# Substitutions in a helical minibinder against a bacterial acyl carrier protein

The target was a bacterial acyl carrier protein, a small acidic protein that carries growing acyl chains during fatty acid synthesis.

Target sequence: MNRSEIEATVKKIIVDKLGREESAITPEANFTADLGADSLDTVELIMEFEKQFNLNIPDTEAQNIQTVGDAINYIEANLK

Starting design, an 80-residue minibinder: MSEAERRFAQAEADLKREARHVPIAESMFMDQKRFVEEAGDPAPEDVDLLERYGDKLIELIEEYGETVEEYERLKRLLGQ

Computed backbone of the complex, before any changes:
Amino acid sequence: MNRSEIEATVKKIIVDKLGREESAITPEANFTADLGADSLDTVELIMEFEKQFNLNIPDTEAQNIQTVGDAINYIEANLK
Amino acid sequence: MSEAERRFAQAEADLKREARHVPIAESMFMDQKRFVEEAGDPAPEDVDLLERYGDKLIELIEEYGETVEEYERLKRLLGQ
């Protein structure tokens, strides 16, 4: 799965969970500050990323996932 | 690998992931519940958050139960 496919899937998950327009979902966008995610939203996003990409994202790594780019980078680095 | 064996491996992976998710959601629900109960006049948004955590917990418990059933069905089919 290449980076472009990862990005498309991540954007779809974010649209589905947060309801933001796709144009607002840029690599620099912060889930809480820019996309309006609350505490449940952020947990649900991590859980959905784990499910869709078949990953385990430890809490220590999840704390470092603050932007859309962070999520894409983590997933790209951790897919088999 | 047969289709049944592939589905069994996937169900096992799903069980492991879901078993990690349920306690997380339970902890979030219980913490919010304690916060709301200890507040003399809880804000509407804090009560709404409690309901959302509860809904998520129920969703994850139901998902886990369904995956257990699928896992047990495949286990019997494969003579395990």
């Amino acid at each position: 799965m290449n980076r472009s496919e990862i990005e498309a899937t991540v954007k779809k998950i974010i649209v589905d969970k947060l309801g933001r327009e796709e144009s607002a979902i840029t690599p620099e966008a912060n889930f809480t500050a820019d996309l309006g995610a609350d505490s449940l939203d952020t947990v649900e996003l991590i859980m959905e990323f784990e499910k869709q990409f078949n990953l385990n994202i430890p809490d220590t790594e999840a704390q470092n996932i603050q932007t859309v780019g962070d999520a894409i980078n983590y997933i790209e680095a951790n897919l088999k | 690998m047969s289709e049944a064996e592939r589905r069994f491996a996937q169900a096992e992976a799903d069980l492991k992931r879901e078993a990690r998710h349920v306690p997380i959601a339970e902890s979030m629900f219980m913490d919010q519940k304690r916060f709301v109960e200890e507040a003399g006049d809880p804000a509407p948004e804090d009560v709404d958050l409690l309901e959302r955590y509860g809904d998520k917990l129920i969703e994850l418990i139901e998902e886990y139960g369904e995956t257990v059933e699928e896992y047990e069905r495949l286990k019997r089919l494969l003579g395990q």

Every structure and every effect on binding described here came from computational prediction, and none was measured.

The starting design laid two helices against the target helix bearing L40, V43, E44, M47, E50 and K51. On binder helix 1, R17 rested against target E50 and K51, while R20 formed a salt bridge with target E50 and a hydrogen bond to N56 in the following loop. Binder H21 also hydrogen-bonded to target E50 and, together with binder I24, lay against target M47. Binder M28 covered target L40 and V43.

On binder helix 2, R52, Y53 and K56 gathered around target L40. Binder R52 paired with target D38 and D41, and binder K56 with target E44. Binder L60 met target M47, and binder E63 formed a salt bridge with target K51. Like charges came close in places: binder K56 near target K17, and binder E59 near target E44.

Each mutant was made from, and compared with, the parent, meaning the best design up to that point.

## The binder face over target L40, M47 and E50

The substitution Y53->M, on binder helix 2, was predicted to be advantageous. The tyrosine had hydrogen-bonded to target S39 and leaned on target L40. Methionine gave up the hydrogen bond but kept the nonpolar contact. A flexible, sulfur-containing chain may have fitted the leucine better than a rigid ring, and the bond to the serine was evidently dispensable. This mutant became the parent.

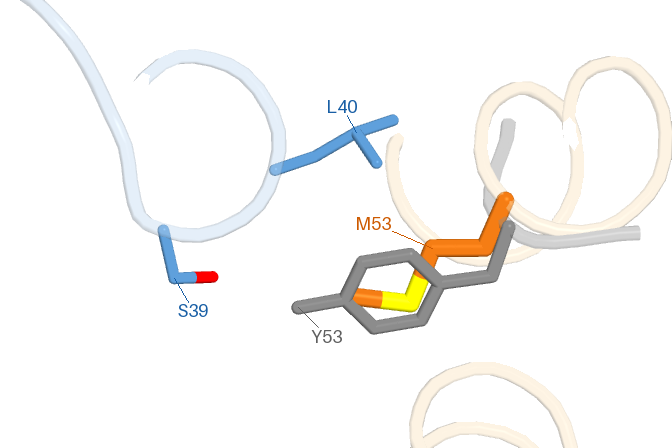
Y53->M beside target S39 and L40, with the old side chain in gray, the new one in orange and target residues in blue. The close-ups each come from a single predicted structure, whose polar contacts are dashed; the discussion ignores those that don't recur across predictions.

With R17->K on helix 1 and L60->R on helix 2, predicted affinity fell. The lysine kept the contacts with target E50 and K51, reached target L55 and hydrogen-bonded to target N54. The new arginine still lay on target M47 and formed a salt bridge with target E44, while binder K56 lost its own bridge to that glutamate. Elsewhere, binder E18 and H21 engaged target K51 and binder L49 met target L40, but binder R20 no longer rested against target N56. The arginine may simply have taken over an existing charge pair while placing a polar group beside a methionine, though either substitution could have been responsible. Neither was kept.

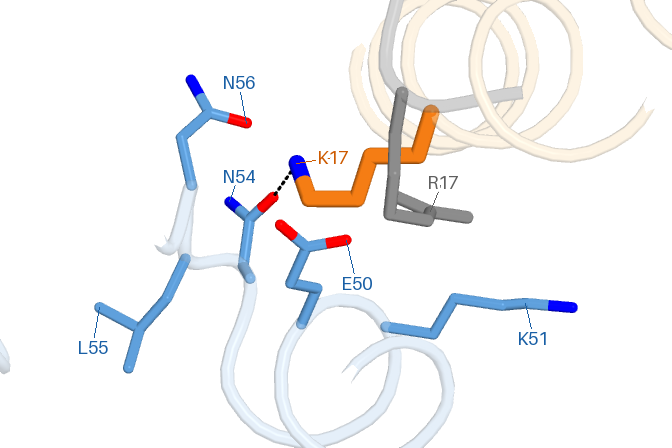
Binder R17->K with target E50, K51, N54, L55 and N56.

Combining H21->M on helix 1 with M53->I on helix 2 was predicted to be severely damaging. Methionine at binder position 21 still touched target M47 but could not replace the histidine's hydrogen bond to target E50. The isoleucine stayed on target L40. Helix 1 also lost contacts along its length: binder R17 with target E50, binder R20 with target N56, and binder I24 with target M47. That pattern suggested a less well seated helix, although a cost from the branched isoleucine could not be excluded. The parent was unchanged.

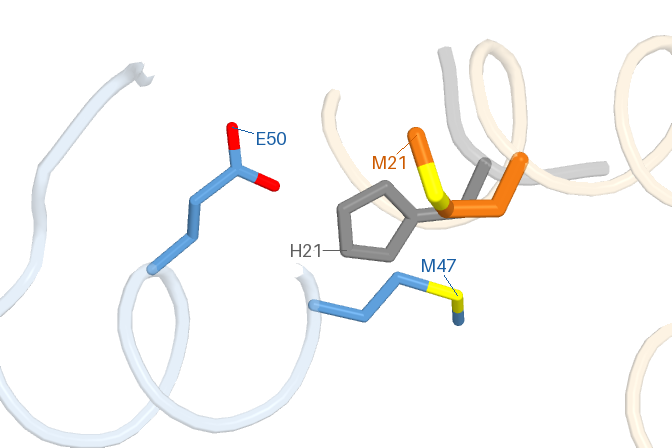
Binder H21->M with target M47 and E50.

## Helix 1 at the margins of the interface

F29->Y was predicted to be tolerated, ranking about level with the parent. Although it followed binder M28 in sequence, neither the phenylalanine nor the tyrosine made a lasting contact with the target. The added hydroxyl thus had no steady partner there, and the substitution was not adopted.

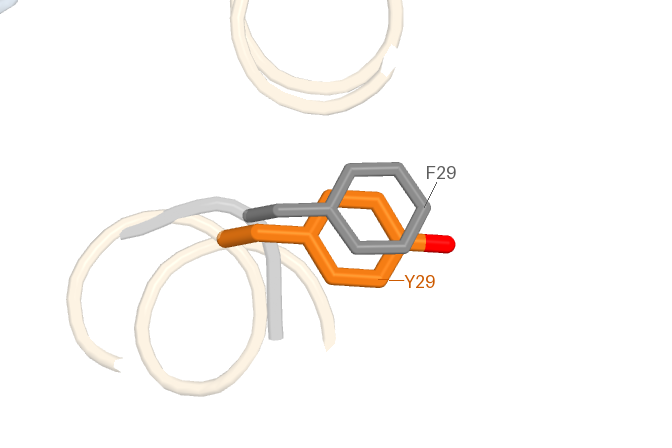
Binder F29->Y, with no target residue near enough to be drawn.

A13->L likewise left predicted affinity essentially where it was. The alanine had only grazed N54, in a target loop, and the leucine held no steady contact at all. Extra nonpolar bulk apparently found nothing to cover at this polar edge, so the parent kept its alanine.

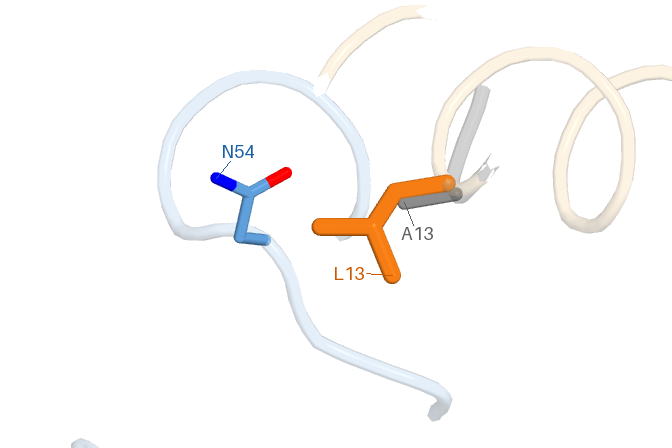
Binder A13->L near target N54.

The mutant carrying A13->R and P23->K ranked higher than the parent. The arginine brushed target N54 as lightly as the alanine had, and binder position 23 stayed clear of the target with either residue. On helix 2, binder L49 gained a contact with target L40 while binder K56 lost one. These contacts did little to explain the gain. Proline lacks the backbone NH needed for helical hydrogen bonding, so its removal may have regularized helix 1, and positive charge may have suited the acidic target. Neither substitution was tried alone, and both were carried forward in the new parent.

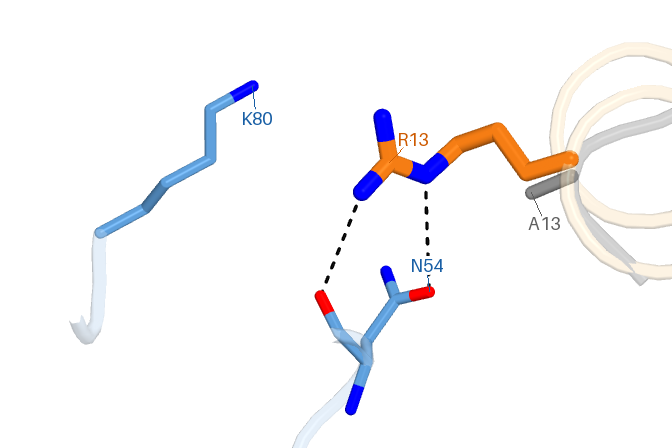
Binder A13->R with target N54 and K80.

## Position 21 and the facing residues of helix 2

H21->Y was expected to reduce affinity sharply. The tyrosine preserved both the contact with target M47 and the hydrogen bond to target E50. It even added a hydrogen bond to the backbone of target M47 and pressed against target E50 and K51. Meanwhile, binder R17 came away from target E50 and binder L49 from target L40. The larger ring may have been difficult to accommodate, but its own contacts gave no sign of so large a penalty. Histidine was retained.

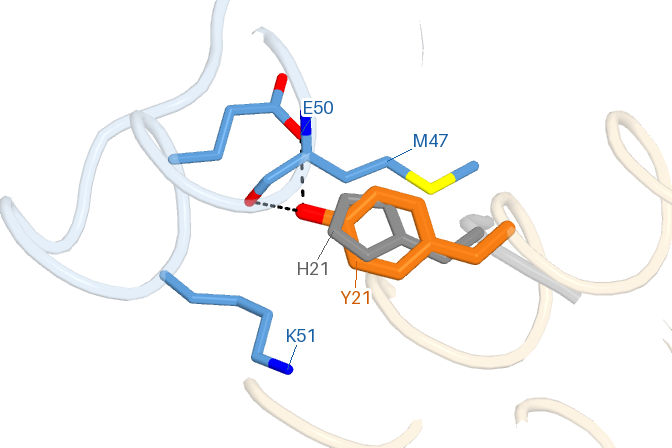
Binder H21->Y with target M47, E50 and K51.

After H21->G, predicted binding was also much weaker. Without a side chain, the position lost its hydrogen bond to target E50 and scarcely reached target M47. Binder I24 slipped off target M47 as well, and binder K56 replaced binder L49 against target L40. Glycine probably left a gap in the interface, and it tends to destabilize helices. Since both a larger and a smaller residue had fared badly, histidine appeared to supply a particular combination of size and polarity. It stayed in the parent.

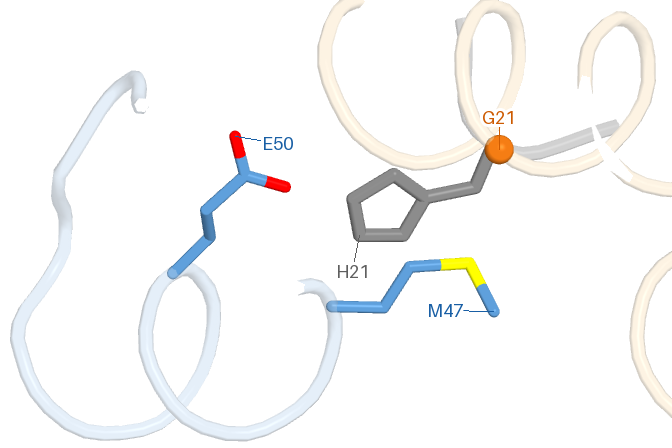
Binder H21->G with target M47 and E50.

The helix 2 pair R52->Q and L60->K ranked lower and was dropped. Neutral, shorter glutamine lost the arginine's salt bridges to target D38 and D41 and made only glancing contact with target L40. The lysine hardly touched target M47, which the leucine had covered. A charge pairing and a nonpolar contact had been given up together, so the cost could not be divided between them.

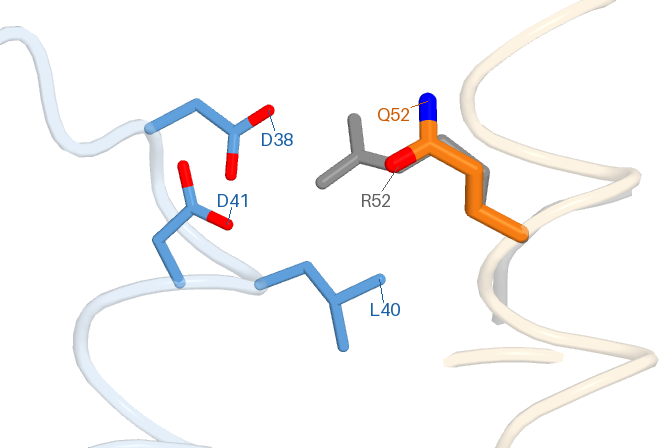
Binder R52->Q with target D38, L40 and D41.

When H21->Y was paired with K56->L on helix 2, predicted affinity fell steeply. The tyrosine again lay on target M47 and hydrogen-bonded to its backbone and to target E50. The leucine removed the like-charge approach to target K17 but also the salt bridge to target E44, leaving a nonpolar side chain against a carboxylate. The tyrosine alone had already caused a large drop, so the leucine's own effect was unclear, beyond offering no rescue. The parent stood.

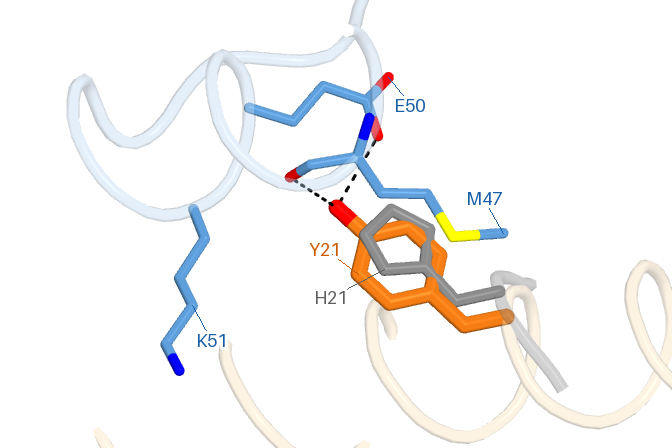
Binder H21->Y with target M47, E50 and K51, in the mutant that also carried K56->L.

## The nonpolar patch and the far end of helix 2

Together, M28->Q on helix 1 and L49->F on helix 2 were predicted to be damaging. The methionine had spanned target L40 and V43, whereas the glutamine reached only the valine. Phenylalanine kept the leucine's contact with target L40, and binder K56 lost its salt bridge to target E44. A polar amide was plausibly a poorer cover for this aliphatic patch, but the bulkier ring might equally have disturbed helix 2. Both were discarded.

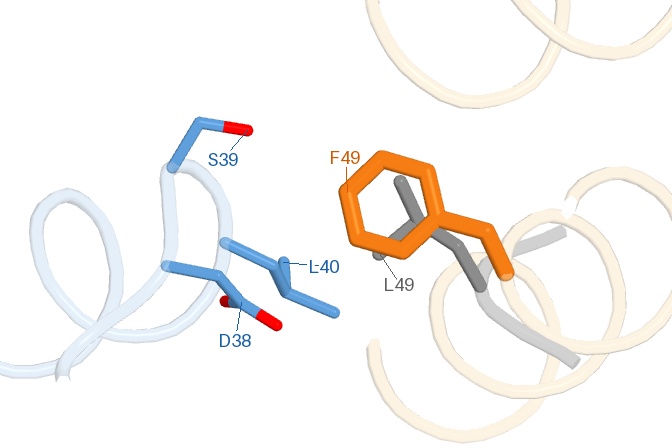
Binder L49->F with target D38, S39 and L40.

K75->E, late in helix 2, made no appreciable difference to the ranking. Neither the lysine nor the glutamate held a contact with the target. Even a charge reversal seemed to matter little this far from the interface, and it was not carried forward.

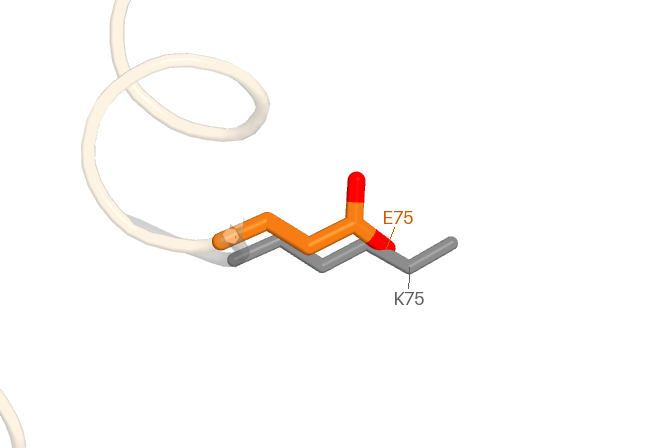
Binder K75->E, with no target residue close enough to be shown.

For L60->M, predicted binding was weaker. Both side chains lay against target M47, so the contacts alone did not account for the loss. Leucine's compact, branched shape may have filled the space better than a longer, more mobile chain. This fitted the lower ranks of the mutants with arginine or lysine here, and it isolated a preference for leucine over another nonpolar residue. The parent kept L60.

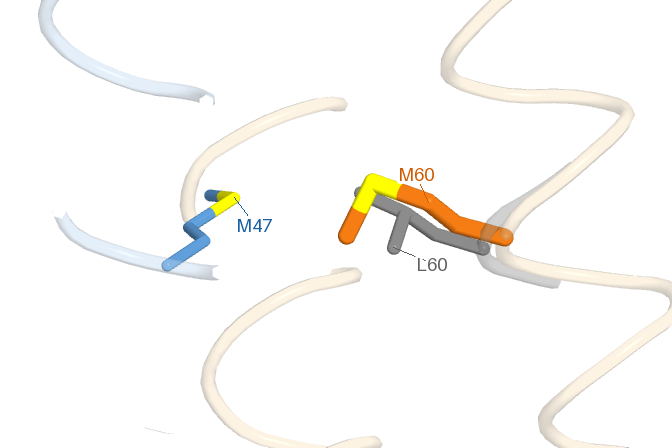
Binder L60->M against target M47.

## The target loops flanking the contact helix

Q10->R, early in helix 1, combined with K75->E was predicted to be tolerated, with no clear gain. The glutamine had just skimmed target N54, and the arginine made no persistent contact. Binder position 75 remained out of reach of the target. Because K75->E had been neutral alone, Q10->R was probably close to neutral too. The parent was not replaced.

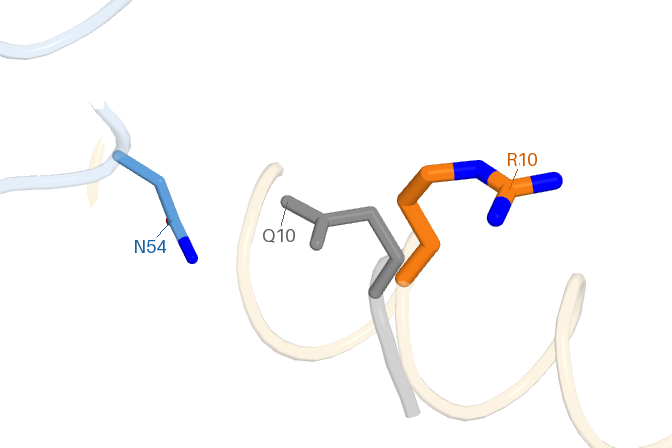
Binder Q10->R near target N54.

The helix 1 substitutions R17->H and M28->V were expected to reduce affinity. Like the earlier lysine, the histidine kept target E50 and K51, reached target L55 and hydrogen-bonded to target N54. However, binder R20 lost its hydrogen bond to target N56. The short valine reached neither L40 nor V43 of the target, and binder K56 took the place of binder L49 on target L40. Uncovering that nonpolar patch was a plausible cause, though the histidine may have contributed. Neither substitution was kept.

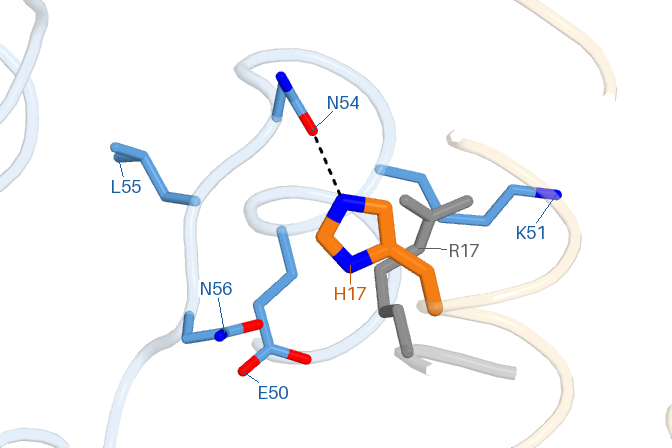
Binder R17->H with target E50, K51, N54, L55 and N56.

With R52->Q and K56->E on helix 2, the mutant ranked far below the parent and was modelled in a different pose. The glutamine held no steady contact, so the salt bridges to target D38 and D41 were gone. The glutamate lost the lysine's pairing with target E44 and only brushed target S39. Removing both positive charges and introducing a negative one opposite an acidic surface probably undermined the original placement. The parent was retained.

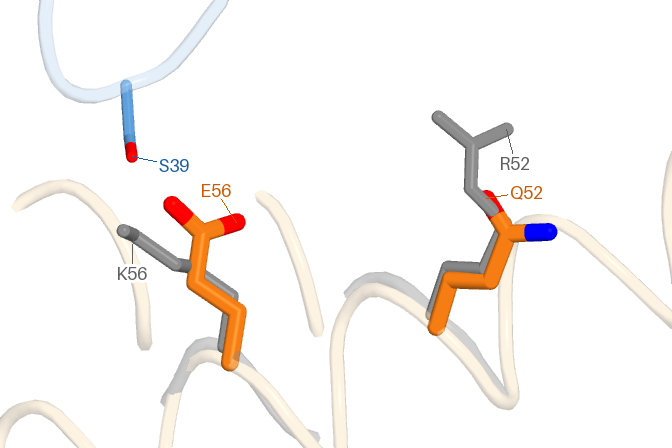
Binder R52->Q and K56->E near target S39, with the old binder laid onto the new pose.

## The resulting design

The best design carried Y53->M, A13->R and P23->K. It ranked far higher than the starting design, and its interface was predicted with confidence.

Final sequence: MSEAERRFAQAERDLKREARHVKIAESMFMDQKRFVEEAGDPAPEDVDLLERMGDKLIELIEEYGETVEEYERLKRLLGQ

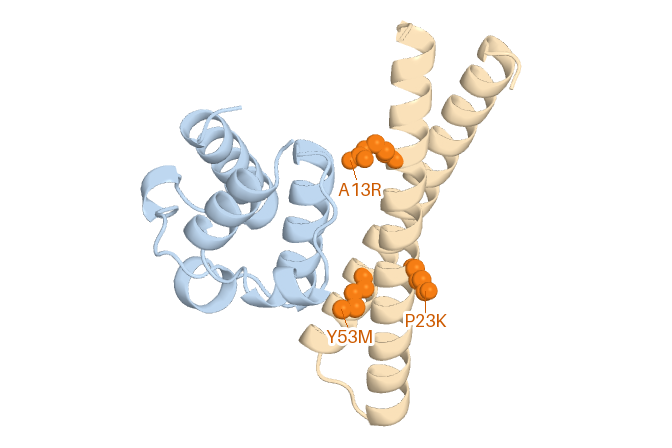
The whole final complex, with the target in pale blue, the binder in pale orange and the side chains that differ from the start as orange spheres.

## What the target asked of a binder

The predictions favored nonpolar cover over target L40, V43 and M47, bordered by complementary charges. Around target L40 and V43, that meant binder M28, L49 and M53, with methionine preferred to tyrosine at position 53. Over target M47, it meant binder I24 and L60, with leucine preferred even to methionine at position 60. Binder position 21 was the most sensitive one tested alone, favoring a histidine that lay on target M47 while hydrogen-bonding to target E50.

Along the border, the favored designs kept binder R52 opposite target D38 and D41, and binder K56 opposite target E44. They also kept binder R17 and R20 around target E50, and binder E63 opposite target K51. The evidence for R17, R52, K56 and M28 came only from paired substitutions, and R20, I24 and E63 were never varied. Binder R13 and K23 were favored as a pair despite making little or no contact, while the substitutions tried at binder positions 10, 29 and 75 changed little.

The predictions argued against replacing binder H21, putting short or polar side chains over the nonpolar patch, and stripping positive charge from the face of helix 2. They also gave no reason to pursue added hydrogen bonds for their own sake, since several mutants that gained one ranked lower.